# Editing a minibinder against Aeromonas phosphoribosyltransferase

The target is a phosphoribosyltransferase from Aeromonas.

Target sequence: MMDFKNSTCRGHQRSINYFGNMLIQKVESYIRRAPSGVIRLVDTPVQIAIVPSHSAGHVSPALLEIAKMLQRRHQLVILNPLLCRTVDVPSAHKDNGDRSIPHHMATIRVLLGNLLPNIPVILIDDVKTTGGSMSACYHLLKQAGASEIYPIALLETRYS

Starting binder: MKITIEEYEDDDGLDPDSGSGLVRFEPDDGGMSYDILYVNASLEAIAQAFKDQEDDEVFREFYEEFRKEFLQ

Predicted structure:
């Protein structure tokens, strides 16, 4: 990801701003399509869940910044952490790593004290690093009682 | 699987082979829909990103279905 992770601070910030603005527009479209049919974005709370990295206790700073952009735009965005990786999982290549959904589900915990089950969850991740974690987080949040979950993974690439 | 692409008009795009938008993967069985929000990526670059994640059977399926639908 040239400008998202490996660029200068200036290029990195432009990628974050671009993703954030696009994500804001997409979240607004999700809320308009909620089954209630009358939800207006300015009055609708949403919760942000960030798929944790493979290192225990860590989340992507870029994803966190994008989540903060959403909150600055819409003050009813709730950023209380919902997911935490409890033990490192290997970034092992495919021959030696267990990147299965059940393994990810065993190493990620839902922070139940922060989860509001009737508030929609926007679940965000990065395609290049998910490794099955997005699907695991979706299932964990459903098991914990989240009623609406909107998974969105981010991708920016320009390589030959 | 149903795949749709929603492209955004982007005045900041300088590379004619790259664009921004959303790819949605909707399983036939009503399982989790998956949205990919892409920025400055060609269709080939999007497919390659899925292929790079092929250890994950979800992304392996995304790669095969995306390639079949949009890349000949």
């Amino acid at each position: 990801m040239m400008d998202f992770k490996n660029s200068t601070c200036r290029g990195h910030q432009r990628s974050i701003n671009y993703f954030g603005n696009m994500l804001i527009q997409k979240v607004e479209s999700y809320i308009r399509r909620a089954p209630s049919g009358v939800i207006r974005l300015v009055d609708t709370p949403v919760q942000i869940a960030i798929v944790p990295s493979h290192s225990a206790g860590h989340v992507s700073p870029a994803l966190l910044e994008i989540a903060k952009m959403l909150q600055r735009r819409h003050q009813l965005v709730i950023l209380n952490p919902l997911l935490c990786r409890t033990v490192d999982v290997p970034s092992a290549h495919k021959d030696n790593g267990d990147r299965s959904i059940p393994h990810h589900m065993a190493t990620i915990r839902v922070l139940l004290g922060n989860l509001l089950p009737n508030i929609p969850v926007i679940l965000i991740d990065d395609v290049k690093t998910t490794g099955g974690s997005m699907s695991a987080c979706y299932h964990l949040l459903k098991q914990a009682g989240a009623s609406e979950i909107y998974p969105i993974a981010l991708l920016e690439t320009r390589y030959s | 699987m149903k795949i749709t692409i929603e492209e955004y008009e982007d005045d900041d795009g300088l590379d004619p082979d790259s664009g921004s938008g959303l790819v949605r993967f909707e399983p036939d069985d009503g399982g989790m829909s998956y949205d990919i929000l892409y920025v400055n990526a060609s269709l080939e670059a999007i497919a390659q990103a899925f292929k790079d994640q092929e250890d994950d059977e979800v992304f392996r399926e995304f790669y095969e279905e995306f390639r079949k639908e949009f890349l000949q």

All structures and binding outcomes described here are computed by a model, and none is measured.

1. With the binder edit Ile36Thr, the modelled interface holds about level. Ile36, on the binder's third strand, lies against target Val127 and Leu155, while the smaller, more polar threonine keeps only Leu155. This position's contact with Val127 seems dispensable, and the starting binder remains the working design.

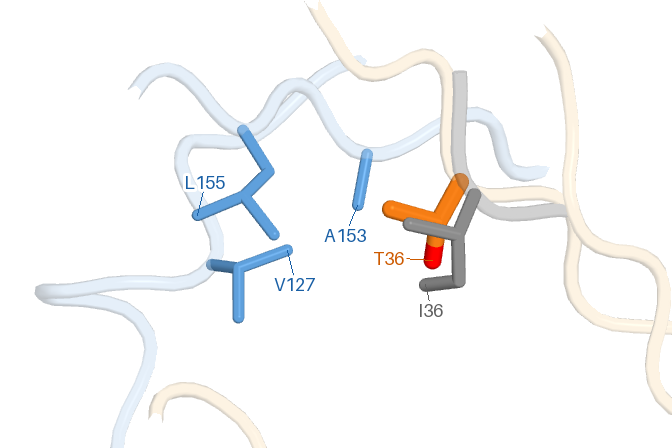
Ile36Thr near target Val127, Ala153 and Leu155, with the old side chain gray, the new one orange and target residues blue. In every panel, a dashed line is a polar contact in that particular model; the description keeps to bonds found in a majority of the models.

2. Ser18Ala leaves the modelled interface essentially unchanged. Neither residue at this binder loop position has a lasting contact with the target, so removing the hydroxyl probably matters little. The edit is not kept.

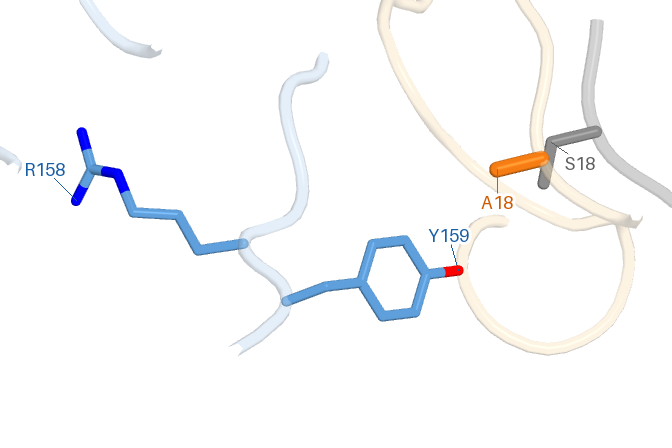
Ser18Ala with target Arg158 and Tyr159.

3. Under Asp56Ala, the modelled interface deteriorates. Asp56, in a binder loop, rests against target Gly131 and hydrogen-bonds to the backbone of Gly132. Alanine has no polar group to offer and loses both contacts, which suggests that the aspartate anchors this loop. Asp56 stays.

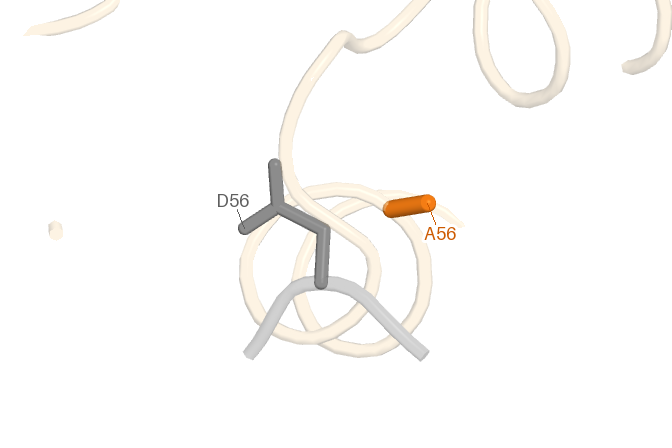
Asp56Ala, with the old binder overlaid on the new pose and no target residue near enough to draw.

4. Arg24Lys makes no appreciable difference to the modelled interface. On the binder's second strand, either residue puts a positive charge near target Lys26, so any repulsion presumably persists. The working design keeps arginine.

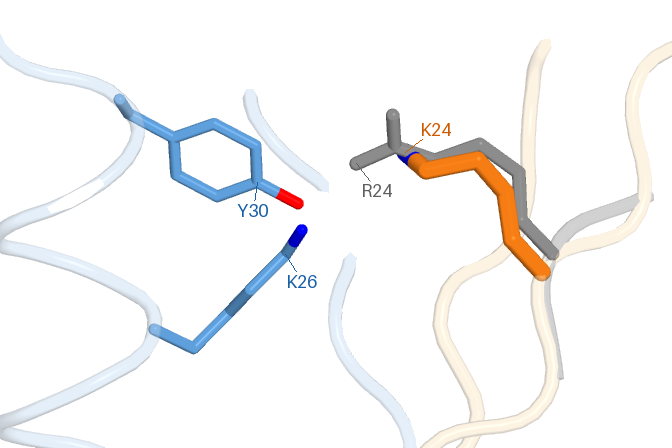
Arg24Lys beside target Lys26 and Tyr30.

5. This mutant combines Glu6Arg, Asp12Ala and Gly21Pro, and the modelled interface deteriorates. Binder positions 6 and 12 have no stable target contact before or after. Pro21 sits more firmly against target Met22 than glycine does, but binder Tyr8 loses that methionine. Elsewhere, binder Ala41 and Gln53 gain target Thr157 and Val127, respectively. Proline may distort the second strand, though the contacts identify no clear cause. All three edits are dropped.

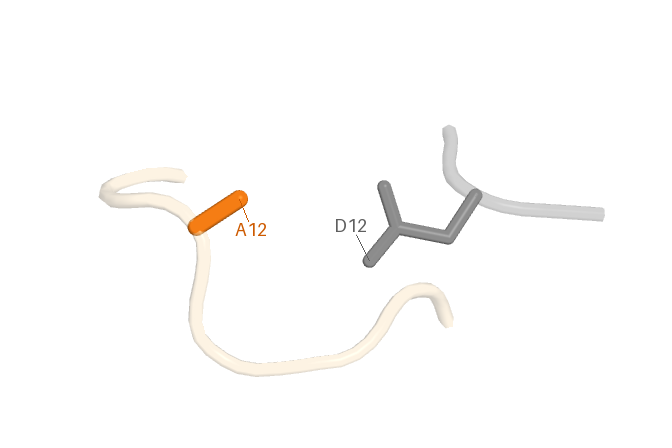
Asp12Ala, with the old binder superimposed on the new pose and no target residue within drawing range.

6. With Leu37Ile, the modelled interface improves. This third-strand residue pairs through backbone hydrogen bonds with target Ala153 and Leu155. Isoleucine preserves those bonds and the contacts with target Met22 and Leu23, while exchanging Leu154 for Phe19 and Ile152. Its branching near the backbone suits a strand and may fit this hydrophobic patch more closely. The mutant becomes the working design.

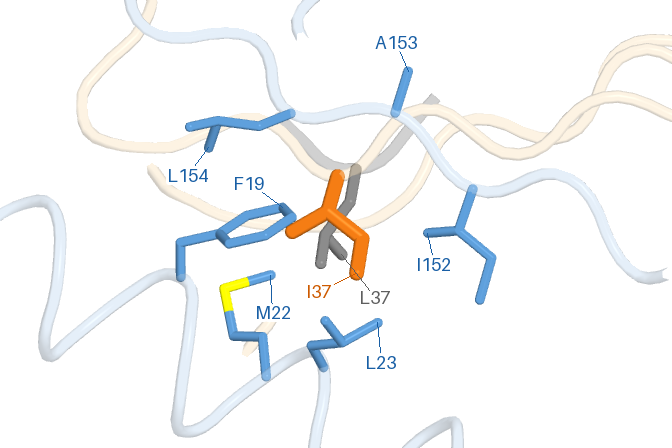
Leu37Ile among target Phe19, Met22, Leu23, Ile152, Ala153 and Leu154.

7. The modelled interface deteriorates with Asp35Lys. Asp35, on the same strand, touches target Ile152 and makes backbone hydrogen bonds with Pro151 and Ala153. Lysine reaches target Tyr30 and hydrogen-bonds to it, but gives up Ile152 and the Pro151 bond. Shorter strand pairing, and perhaps a positive charge near target Lys26, could explain the result. The edit is discarded.

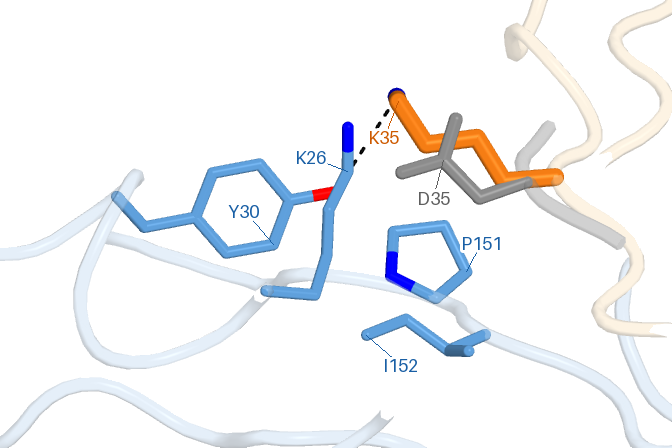
Asp35Lys with target Lys26, Tyr30, Pro151 and Ile152.

8. Ser20Asn, Asp35Leu and Val39Trp arrive together, and the modelled interface improves. Binder position 20 shifts from target Met22 to Tyr18. Leu35 retains the strand pairing and Ile152, and adds target Lys26. Trp39 keeps valine's contacts with target Tyr18 and Phe19, while its broad ring also reaches Arg14, Ser15 and Glu156. The backbones of binder Gly21 and Tyr38 now hydrogen-bond to target Tyr18, although binder Ile36 and Ile37 lose Leu155 and Leu23, respectively. Wider coverage of the target helix is a plausible reason, but no single edit can be credited. All three enter the working design.

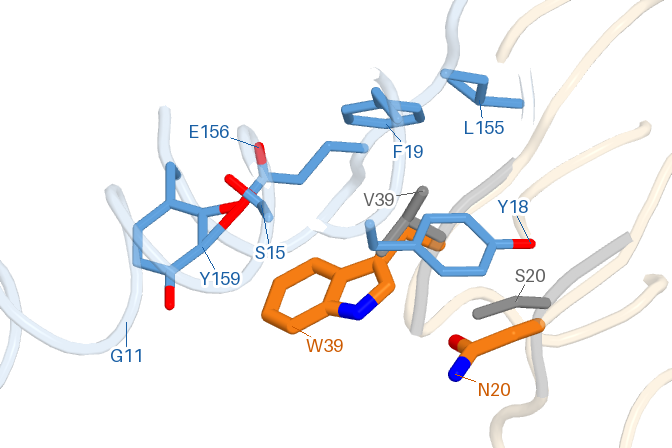
Val39Trp and Ser20Asn near target Ser15, Tyr18, Phe19, Leu155 and Glu156.

9. On making Ile37Tyr, the modelled interface deteriorates. Tyrosine keeps the backbone pairing and most of isoleucine's neighbors, but loses target Tyr18. Binder Leu22, Tyr34 and Ile46 also let go of target Lys26, Pro151 and Leu155, respectively, despite some gains elsewhere. The ring may be too bulky for this site, nudging other parts of the binder away. Ile37 is retained.

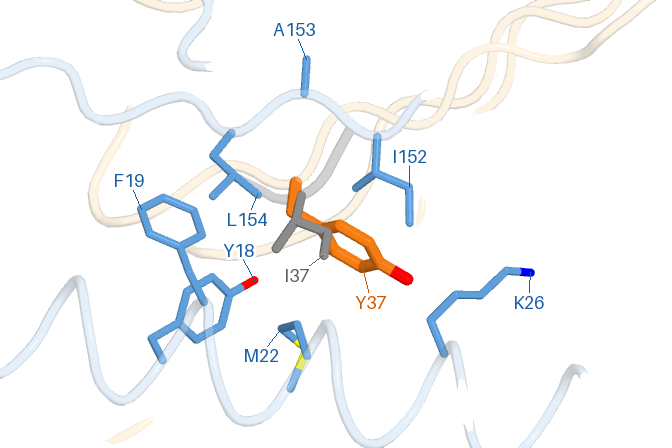
Ile37Tyr among target Tyr18, Phe19, Met22, Ile152 and Leu154.

10. When Ile37Leu, Trp39Ala and Asp56Ser are combined, the modelled interface deteriorates sharply. The model cannot place the binder reliably, so the new contacts are unknown. The edits reverse the favorable change at 37, remove the ring covering target Tyr18 and Phe19, and replace the aspartate that now hydrogen-bonds to target Ser135. Each could contribute, and none is kept.

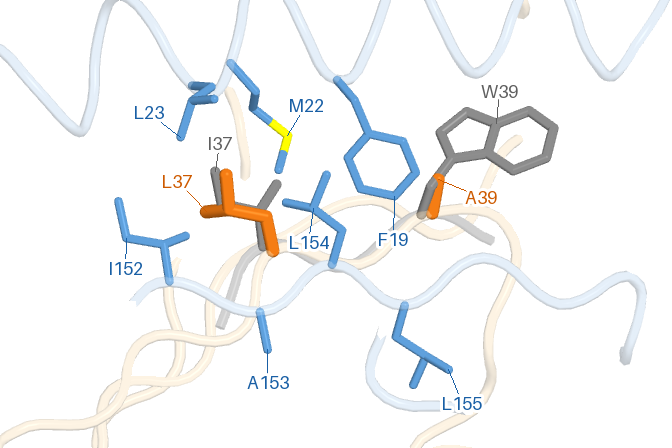
Ile37Leu and Trp39Ala with target Phe19, Met22, Leu23 and Ile152 to Leu155.

11. After Ser33Asn, the modelled interface is much as before. Ser33, in the loop preceding the binder's third strand, makes a backbone hydrogen bond to target Tyr30, whereas asparagine only grazes Pro151. That bond appears to count for little, and the working design stands.

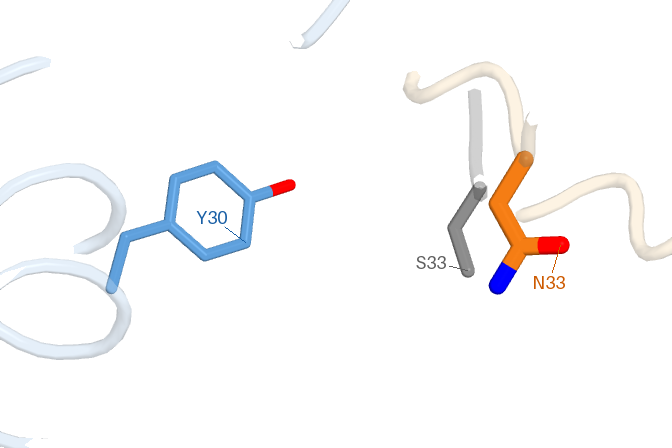
Ser33Asn beside target Tyr30.

12. The mutant carrying Leu35Gln, Val58Ile and Phe59Asp sees the modelled interface deteriorate. Gln35 keeps the strand pairing and hydrogen-bonds to target Lys26 and Tyr30. In the binder's second helix, position 58 only brushes target Ser135 either way, while Asp59 loses phenylalanine's contacts with Val127 and Thr130. Binder Ile36 also leaves Val127, and Gln53 loses target Lys128 and Thr130. Putting a charge in place of a ring beside Val127 may outweigh the new bonds, though that edit is not tested alone. The mutant is set aside.

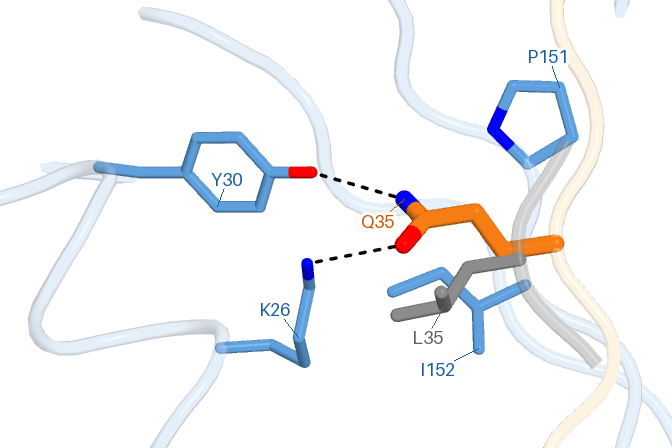
Leu35Gln with target Lys26, Tyr30, Pro151 and Ile152.

13. With Tyr34Phe, the modelled interface improves. The ring, at the start of the binder's third strand, stays against target Pro151 and now meets Met134 too, while binder Leu35 loses target Lys26. Without its hydroxyl, the ring probably settles more easily against these nonpolar side chains. This is the new working design.

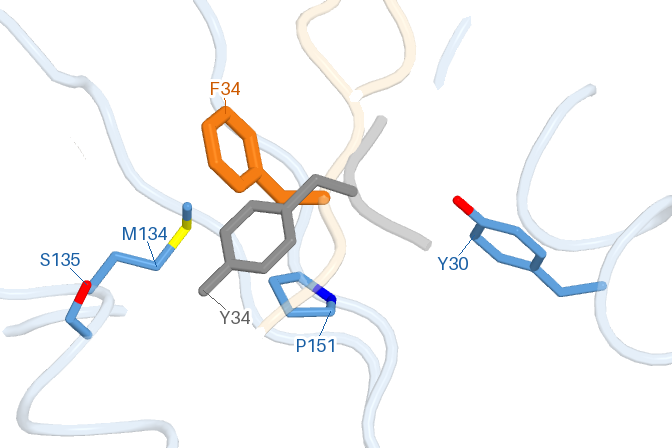
Tyr34Phe near target Tyr30, Met134, Ser135 and Pro151.

14. Leu35Asn, Ile36Leu and Asp56Tyr make the modelled interface deteriorate steeply. Asn35 keeps the strand pairing and turns a nonpolar contact with target Tyr30 into a hydrogen bond. Leu36 fits more closely than isoleucine, touching target Val127, Ala153 and Leu155. Tyr56 loses the hydrogen bond to target Ser135 and finds no lasting partner, and binder Arg24 comes near the like charge of target Lys26. The loss at 56 echoes Asp56Ala, but the contacts do not fully explain so large a decline. The edits are dropped.

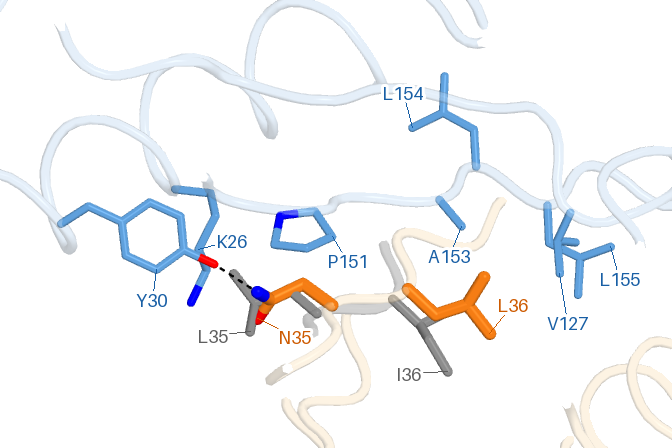
Leu35Asn and Ile36Leu with target Lys26, Tyr30, Val127, Pro151, Ala153 and Leu155.

15. Given Tyr38Lys, Phe50Asp and Asp56Glu, the modelled interface deteriorates severely, with no dependable placement of the binder. In the working design, the Tyr38 backbone hydrogen-bonds to target Tyr18, Phe50 in the first helix rests on target Val127, and Asp56 bonds to target Ser135. A charge at the hydrophobic position 50 could disturb both the fold and the interface, but the three effects cannot be separated. None is carried forward.

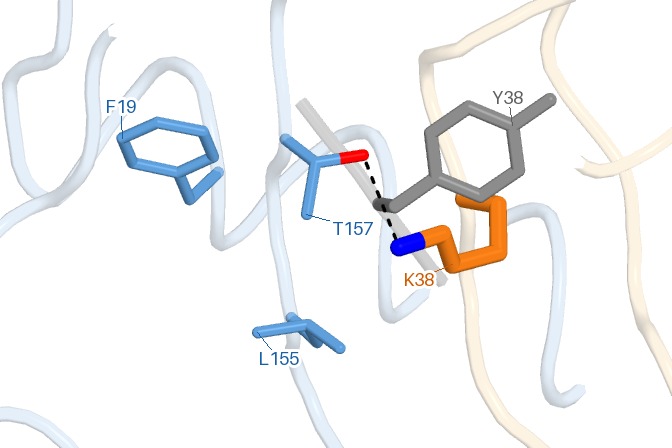
Tyr38Lys near target Phe19, Leu155 and Thr157.

16. For Tyr8Val, Trp39Thr and Asn40Lys, the modelled interface deteriorates heavily, and the binder's position is again uncertain. Before the edits, binder Tyr8 touches target Met22, Trp39 spans the helix around target Tyr18, and Asn40 hydrogen-bonds with target Thr157 and Tyr159. Losing these contacts may unseat this end of the binder. Valine at 39 gives a defined complex in earlier designs, so a smaller residue there need not be the whole cause. The working design is unchanged.

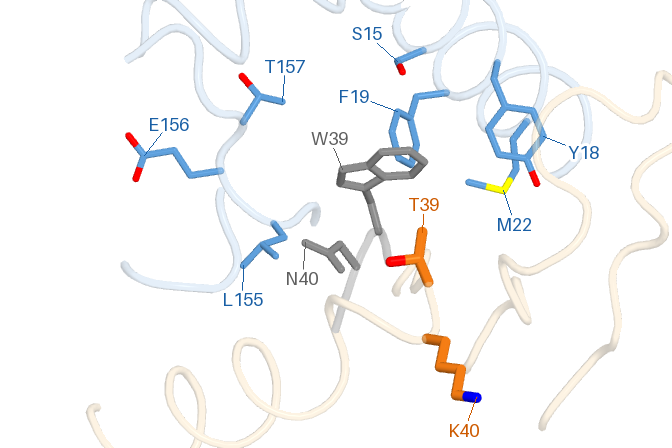
Trp39Thr and Asn40Lys with target Ser15, Tyr18, Phe19, Met22 and Leu155 to Thr157.

The best design overall is mutant 13, which carries Ser20Asn, Tyr34Phe, Asp35Leu, Leu37Ile and Val39Trp. Its modelled interface is much improved over the start and is predicted with confidence.

Final binder: MKITIEEYEDDDGLDPDSGNGLVRFEPDDGGMSFLIIYWNASLEAIAQAFKDQEDDEVFREFYEEFRKEFLQ

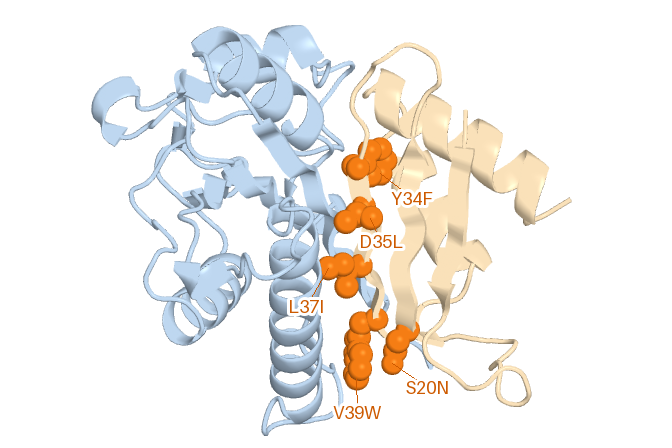
The final complex, with the target pale blue, the binder pale orange and the side chains that differ from the start as orange spheres.

For this target, the predictions favor a binder strand whose positions 35, 37 and 39 pair with the backbone of target Pro151, Ala153 and Leu155. Single edits support phenylalanine at 34, against target Met134 and Pro151, and isoleucine at 37, against Phe19, Met22 and Ile152. Leucine at 35, tryptophan at 39 and asparagine at 20 are favored as a group, with the latter two meeting target Tyr18. Aspartate at 56 is worth keeping for its hydrogen bond in the region of target Gly132 and Ser135. Binder positions 18, 24, 33 and 36 tolerate the modest changes tested alone.

The predictions disfavor lysine at 35, tyrosine at 37 and alanine at 56. On the weaker evidence of combined edits, they also argue against shrinking Trp39 or putting a negative charge in place of Phe50 or Phe59, the binder rings that cover target Val127.